The target is a phasin domain-containing protein from Pseudomonadota.

Target sequence: MTKIEDIQQQGKEQFDAAVTTASGFQKGVQAIAVAFGDYSRKSFEDGRAFTEKLAGAKSLDQAIEAQTAYARTAYETFVSESQKIGGLYADLAKQAYKPFEDFTAKFVPDAR

Starting minibinder: SDEDLSPEELALKRFKRALVDFLLARAEAFVDAFAKQMRVLLGDSDEAKAKIAEFEGYYEDNKVNANSALANQ

Here is the predicted structure of the unmutated complex.
Amino acid sequence: MTKIEDIQQQGKEQFDAAVTTASGFQKGVQAIAVAFGDYSRKSFEDGRAFTEKLAGAKSLDQAIEAQTAYARTAYETFVSESQKIGGLYADLAKQAYKPFEDFTAKFVPDAR
Amino acid sequence: SDEDLSPEELALKRFKRALVDFLLARAEAFVDAFAKQMRVLLGDSDEAKAKIAEFEGYYEDNKVNANSALANQ
């Protein structure tokens, strides 16, 4: 017969684990939101600089040069930010996967 | 006005407009994707709504600024 104290302790441990998992997931989500915000601010800043340079262009050659420089910067920023944000999603997935991995380990029998 | 522009000046003006329209369309799509992602991650929380509104504001500010810059050329 399980003592009432053992049942209460098991319930507390399950609750604490759920809180820890939810907290880590929320921190991961916040990091992703911050990273998107940083990318967005840089993109808007670069776009503003581009439109100012474009407005001052007096020939198609100058406009094409401005577009080419902007496209190169935008591509480099996209690659760099995609790698950063992709890493944050991977970190988030690892935090969510850990409880699932522990759970399934209890139900996977030994090789045979 | 456009009727006073040479063919070269008109082509330049139209090219600038097209580039800005493309920029703004991509910025709008990015904000839309961000809003969808925040709702997936945070639901309909007050934090999600605030972040979405902030980025929608960035888009609107850039749209006004870009259109003003082209109008003043």

All structures and changes in binding described here are predictions of a computational model, not experimental observations.

## Variant 1: F15→I

The swap F15→I, in the binder's first helix, leaves predicted binding about unchanged from the starting design, which remains the parent. F15 rests against a hydrophobic patch formed by target L60, A63 and I64, whereas the smaller isoleucine only grazes L60. The contacts do not explain why this retreat costs so little.

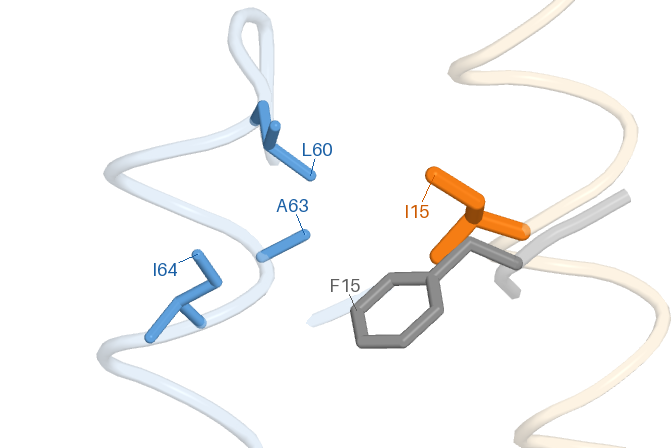
F15→I beside target L60, A63 and I64, with the old side chain in gray, the new one in orange and target residues in blue. The close-ups each come from a single predicted structure, whose polar contacts are dashed; the description keeps to bonds found in a majority of the models.

## Variant 2: L19→I

With L19→I, one turn further along, predicted binding is improved. Both side chains touch target F50, L54 and Q67, and binder K16 loses a hydrogen bond to the backbone of target L54, so the contacts offer no clear reason for the gain. This variant becomes the parent.

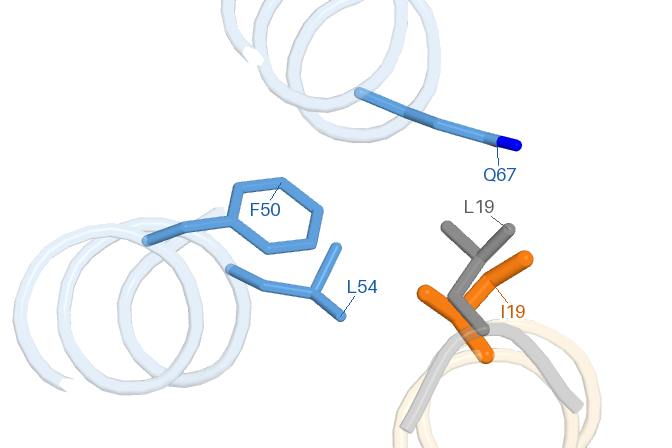
L19→I with target F50, L54 and Q67.

## Variant 3: A69→L

In the second helix, A69→L is computed to be favorable. Alanine scarcely reaches target A55, while leucine lies against T51, E52 and A55. The larger nonpolar side chain probably covers a stretch of target helix that alanine leaves exposed. The swap is carried forward.

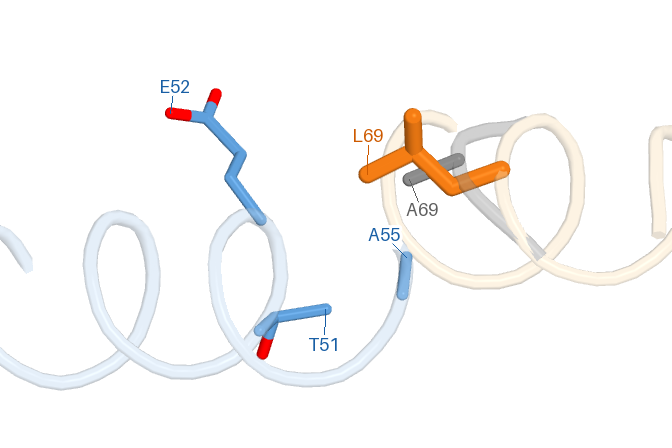
A69→L beside target T51, E52 and A55.

## Variant 4: M38→K

The first-helix variant M38→K is predicted to bind worse and is set aside. Methionine sits against target A33, which lysine hardly touches. Hydrogen bonds from binder Q37 to target Y89 and from binder E47 to target Q30 disappear, as does the contact of binder L41 with target I32, although binder R26 gains a hydrogen bond to target Y70. A charged group may be poorly suited to this nonpolar spot.

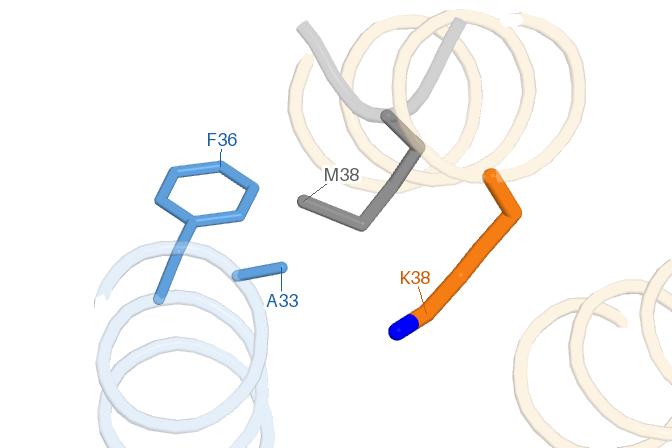
M38→K near target A33 and F36.

## Variant 5: K16→E

Predicted binding is greatly reduced by K16→E, so the parent stands. From the first helix, K16 lies against target L54, A55 and A57 and hydrogen bonds to the backbone of A55 and A57, where a target helix ends. Exposed carbonyl oxygens at such a helix end suit a positive donor and would likely repel glutamate. The model finds no reliable placement for this variant.

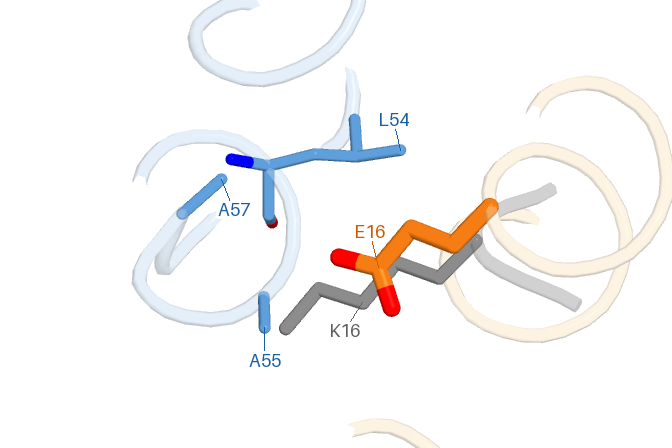
K16→E with target L54, A55 and A57.

## Variant 6: L12→E

Near the start of the first helix, L12→E makes little difference to predicted affinity. Leucine touches target loop residues K58 and S59. Glutamate touches S59 and L60 instead, and binder N62 gains a contact with target R48. Tolerance of a charge suggests a partly exposed position. The parent keeps leucine.

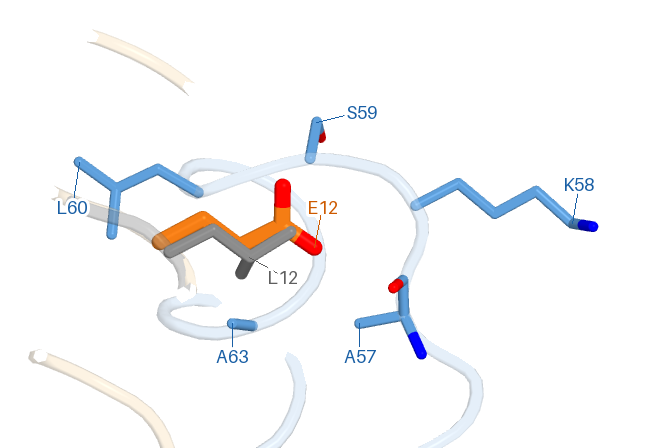
L12→E near target K58, S59 and L60.

## Variant 7: Q73→V

Predicted affinity is lower with Q73→V, at the binder's C-terminus. Glutamine hydrogen bonds to the backbone of target A55. Valine still touches A55, but its side chain cannot form that bond, which probably accounts for the decline. Glutamine stays.

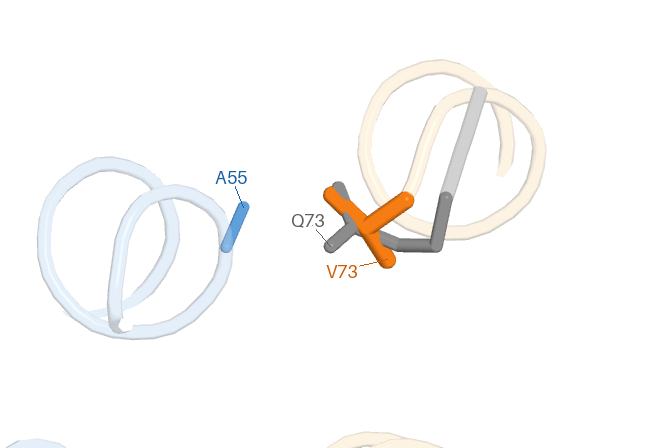
Q73→V beside target A55.

## Variant 8: K16→R

The swap K16→R is computed to be unfavorable and is not kept. Arginine retains the positive charge, the contacts with target L54 and A55, and the hydrogen bond to the A57 backbone, but loses the bond to A55. Charge alone therefore seems insufficient: lysine's compact amino group may fit this helix end better than a broad, flat guanidinium group.

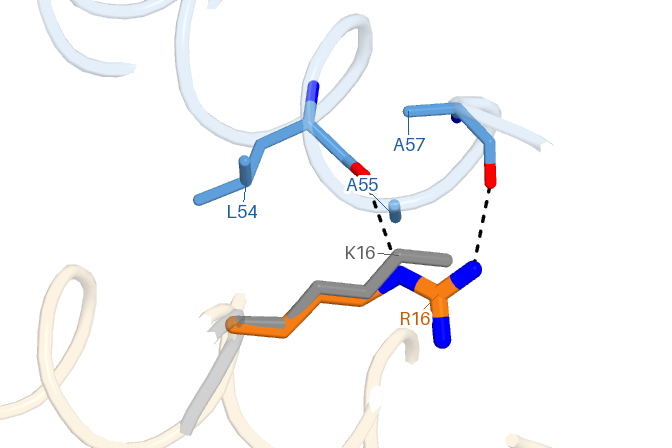
K16→R with target L54, A55 and A57.

## Variant 9: L41→R

Late in the first helix, L41→R leaves predicted binding essentially unchanged, and the parent is retained. Leucine meets target V29, I32 and A33, while arginine has no lasting target contact. Binder Q37, M38 and E47 also lose their respective interactions with target Y89, A33 and Q30, while binder N65 gains a hydrogen bond to target E52. That bond may compensate, or this end of the interface may contribute little. Similar losses accompany M38→K, so they may not by themselves explain that earlier result.

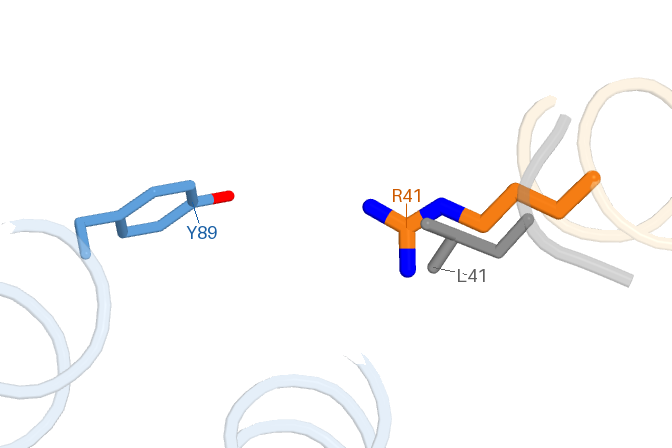
L41→R near target Y89, with the old binder superimposed on the new pose.

## Variant 10: A66→L

Predicted binding is much weaker with A66→L, in the second helix. Alanine only brushes target T51, and the leucine variant cannot be docked with confidence. The likely cause is too little room between the helices, since a light contact need not mean there is a cavity to fill. Alanine stays.

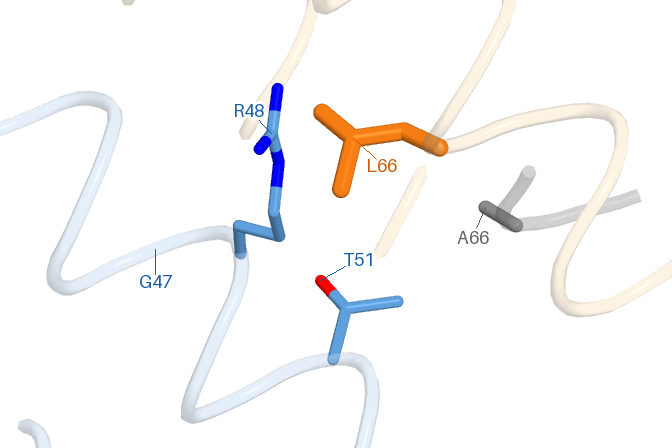
A66→L with target G47, R48 and T51.

## Variant 11: K16→I

The K16→I variant is predicted to bind far worse and is discarded. No dependable bound structure emerges, but an isoleucine side chain cannot replace lysine's hydrogen bonds to the backbone of target A55 and A57. Together with glutamate and arginine, it suggests that this site needs a positive donor of the right reach and shape.

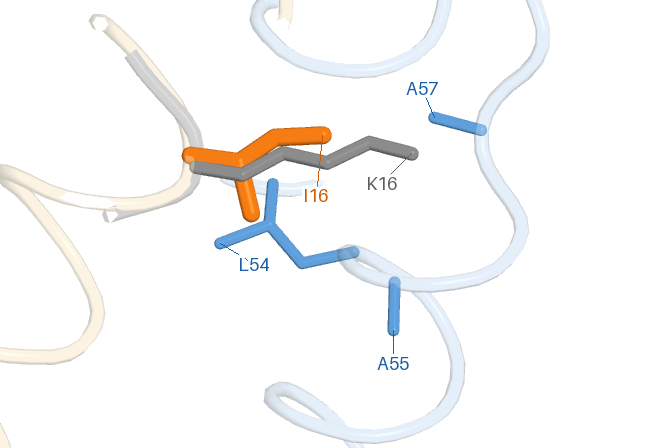
K16→I beside target L54, A55 and A57.

## Variant 12: L23→Y

In the middle of the first helix, L23→Y gives higher predicted affinity. Leucine touches target F50 and Y70, while tyrosine keeps Y70 and exchanges F50 for G47 and T51. Glycine has no side chain, so G47 plausibly leaves a hollow for the ring. Binder N62 and A66 also gain contacts with target R48 and T51, respectively, and binder N65 hydrogen bonds to target E52, although binder A27 loses touch with target F44. This variant is the new parent.

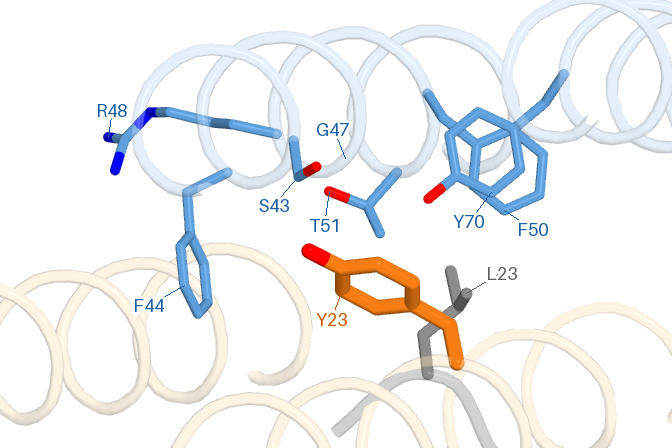
L23→Y among target G47, F50, T51 and Y70.

## Variant 13: V40→F

The first-helix swap V40→F is computed to be roughly neutral. Valine makes no consistent contact with the target, and phenylalanine only skims target Y89, which binder L41 now also touches. The position seems too peripheral for extra bulk to help, and valine is retained.

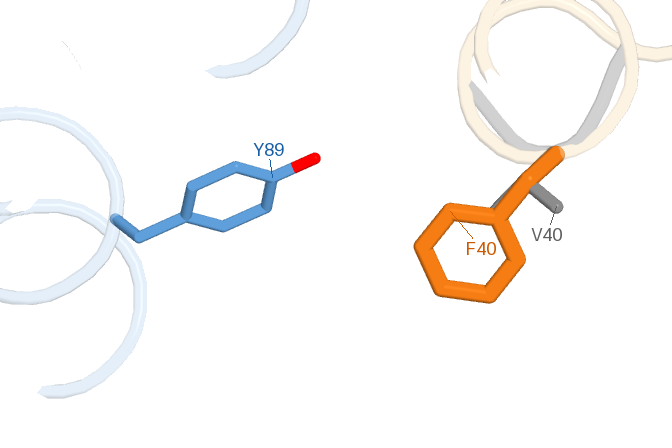
V40→F near target Y89.

## Variant 14: N65→F

With N65→F, in the second helix, predicted binding is sharply reduced. Asparagine leans on target R48 and hydrogen bonds to E52. Phenylalanine touches both but forms no hydrogen bond, and binder N62 loses its contact with R48. Covering charged residues without offering a polar partner is probably costly. The parent keeps asparagine.

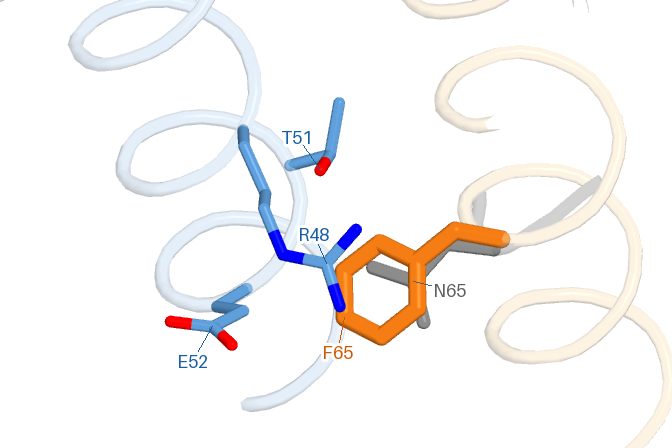
N65→F with target R48, T51 and E52.

## Variant 15: L12→I

Predicted affinity stays about the same with L12→I, which is not adopted. In this parent, leucine touches target K58, S59 and L60. Isoleucine keeps S59 and L60, while binder K16 no longer rests against target A55. As with glutamate, position 12 appears forgiving.

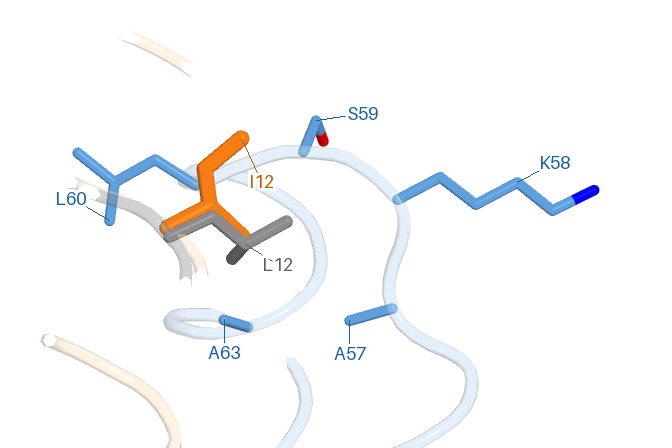
L12→I beside target K58, S59 and L60.

## Variant 16: F55→T

The second-helix variant F55→T is predicted to bind better. Phenylalanine spreads over target G37, S40, R41 and F44, whereas threonine hydrogen bonds to S40. Binder A27, K51 and Y58 gain contacts with target F44, A33 and S40, respectively, while binder I19 loses target Q67. The small polar side chain may both satisfy the serine and let its neighbors settle closer. The swap joins the parent.

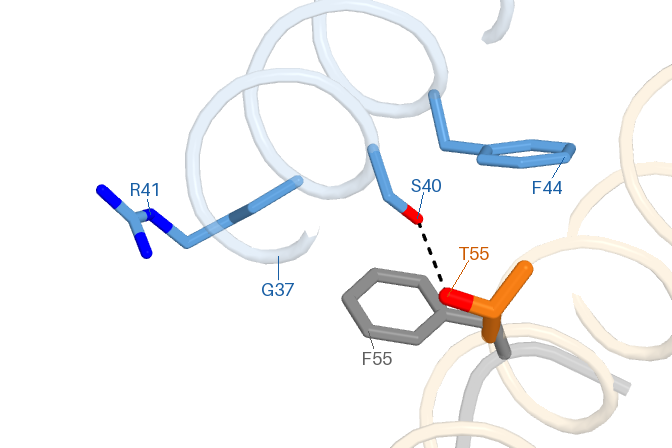
F55→T with target G37, S40, R41 and F44.

## Variant 17: I19→L

Restoring the starting residue with I19→L leaves predicted binding about unchanged. Isoleucine touches target F50 and L54, and leucine touches L54 and Q67. Binder Y23 picks up target F50 and binder L12 picks up target L60, perhaps in compensation. Isoleucine's earlier advantage thus seems to depend on the surrounding sequence. The parent keeps I19.

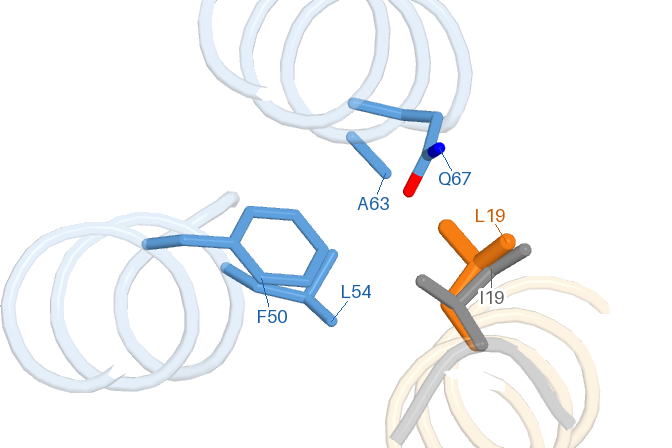
I19→L near target F50, L54, A63 and Q67.

## Variant 18: N65→Q

The swap N65→Q has no appreciable effect on predicted binding, and the parent stands. Glutamine preserves the hydrogen bond to target E52 and adds another to R48, while binder I19 regains target Q67. The extra contacts bring no evident benefit, but the contrast with phenylalanine suggests that a polar side chain is what matters here.

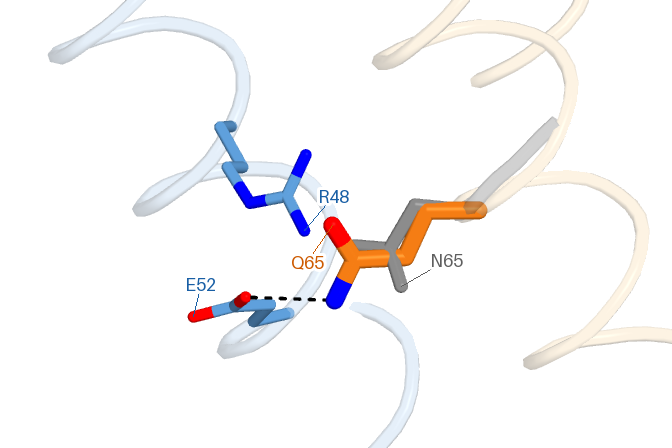
N65→Q beside target R48 and E52.

## The resulting design

The best design of the series carries L19→I + L23→Y + F55→T + A69→L. Its predicted binding is far stronger than that of the starting design, and its interface is modelled with confidence.

Final sequence: SDEDLSPEELALKRFKRAIVDFYLARAEAFVDAFAKQMRVLLGDSDEAKAKIAETEGYYEDNKVNANSLLANQ

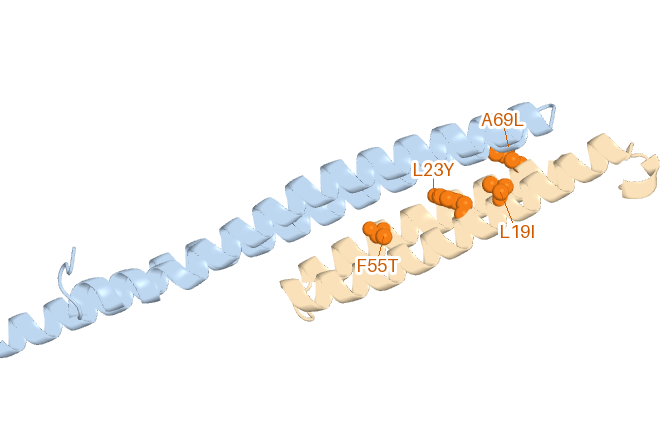
The final complex, with the target in pale blue, the binder in pale orange and side chains that differ from the start as orange spheres.

## What this target wants

The predictions favor a largely hydrophobic binder face with well-placed polar groups. Position 19 takes an aliphatic side chain against target L54, position 23 a tyrosine over target G47, and position 69 a leucine beside target A55. Methionine is preferred to lysine at 38, facing target A33. Binder F30, F34 and Y58 cover the target from F36 to F44, although no swap tests them.

Among polar contacts, the predictions most strongly favor lysine at 16, bonded to the backbone where the target helix ends. They also favor glutamine at 73 for the target A55 backbone, threonine at 55 for target S40, and an amide at 65 facing target R48 and E52. Binder positions 12, 15, 40 and 41 tolerate the swaps tried. The changes to avoid are replacing K16, crowding position 66 with a bulky residue, and exchanging the hydrogen-bonding side chains at 65 or 73 for hydrophobic ones.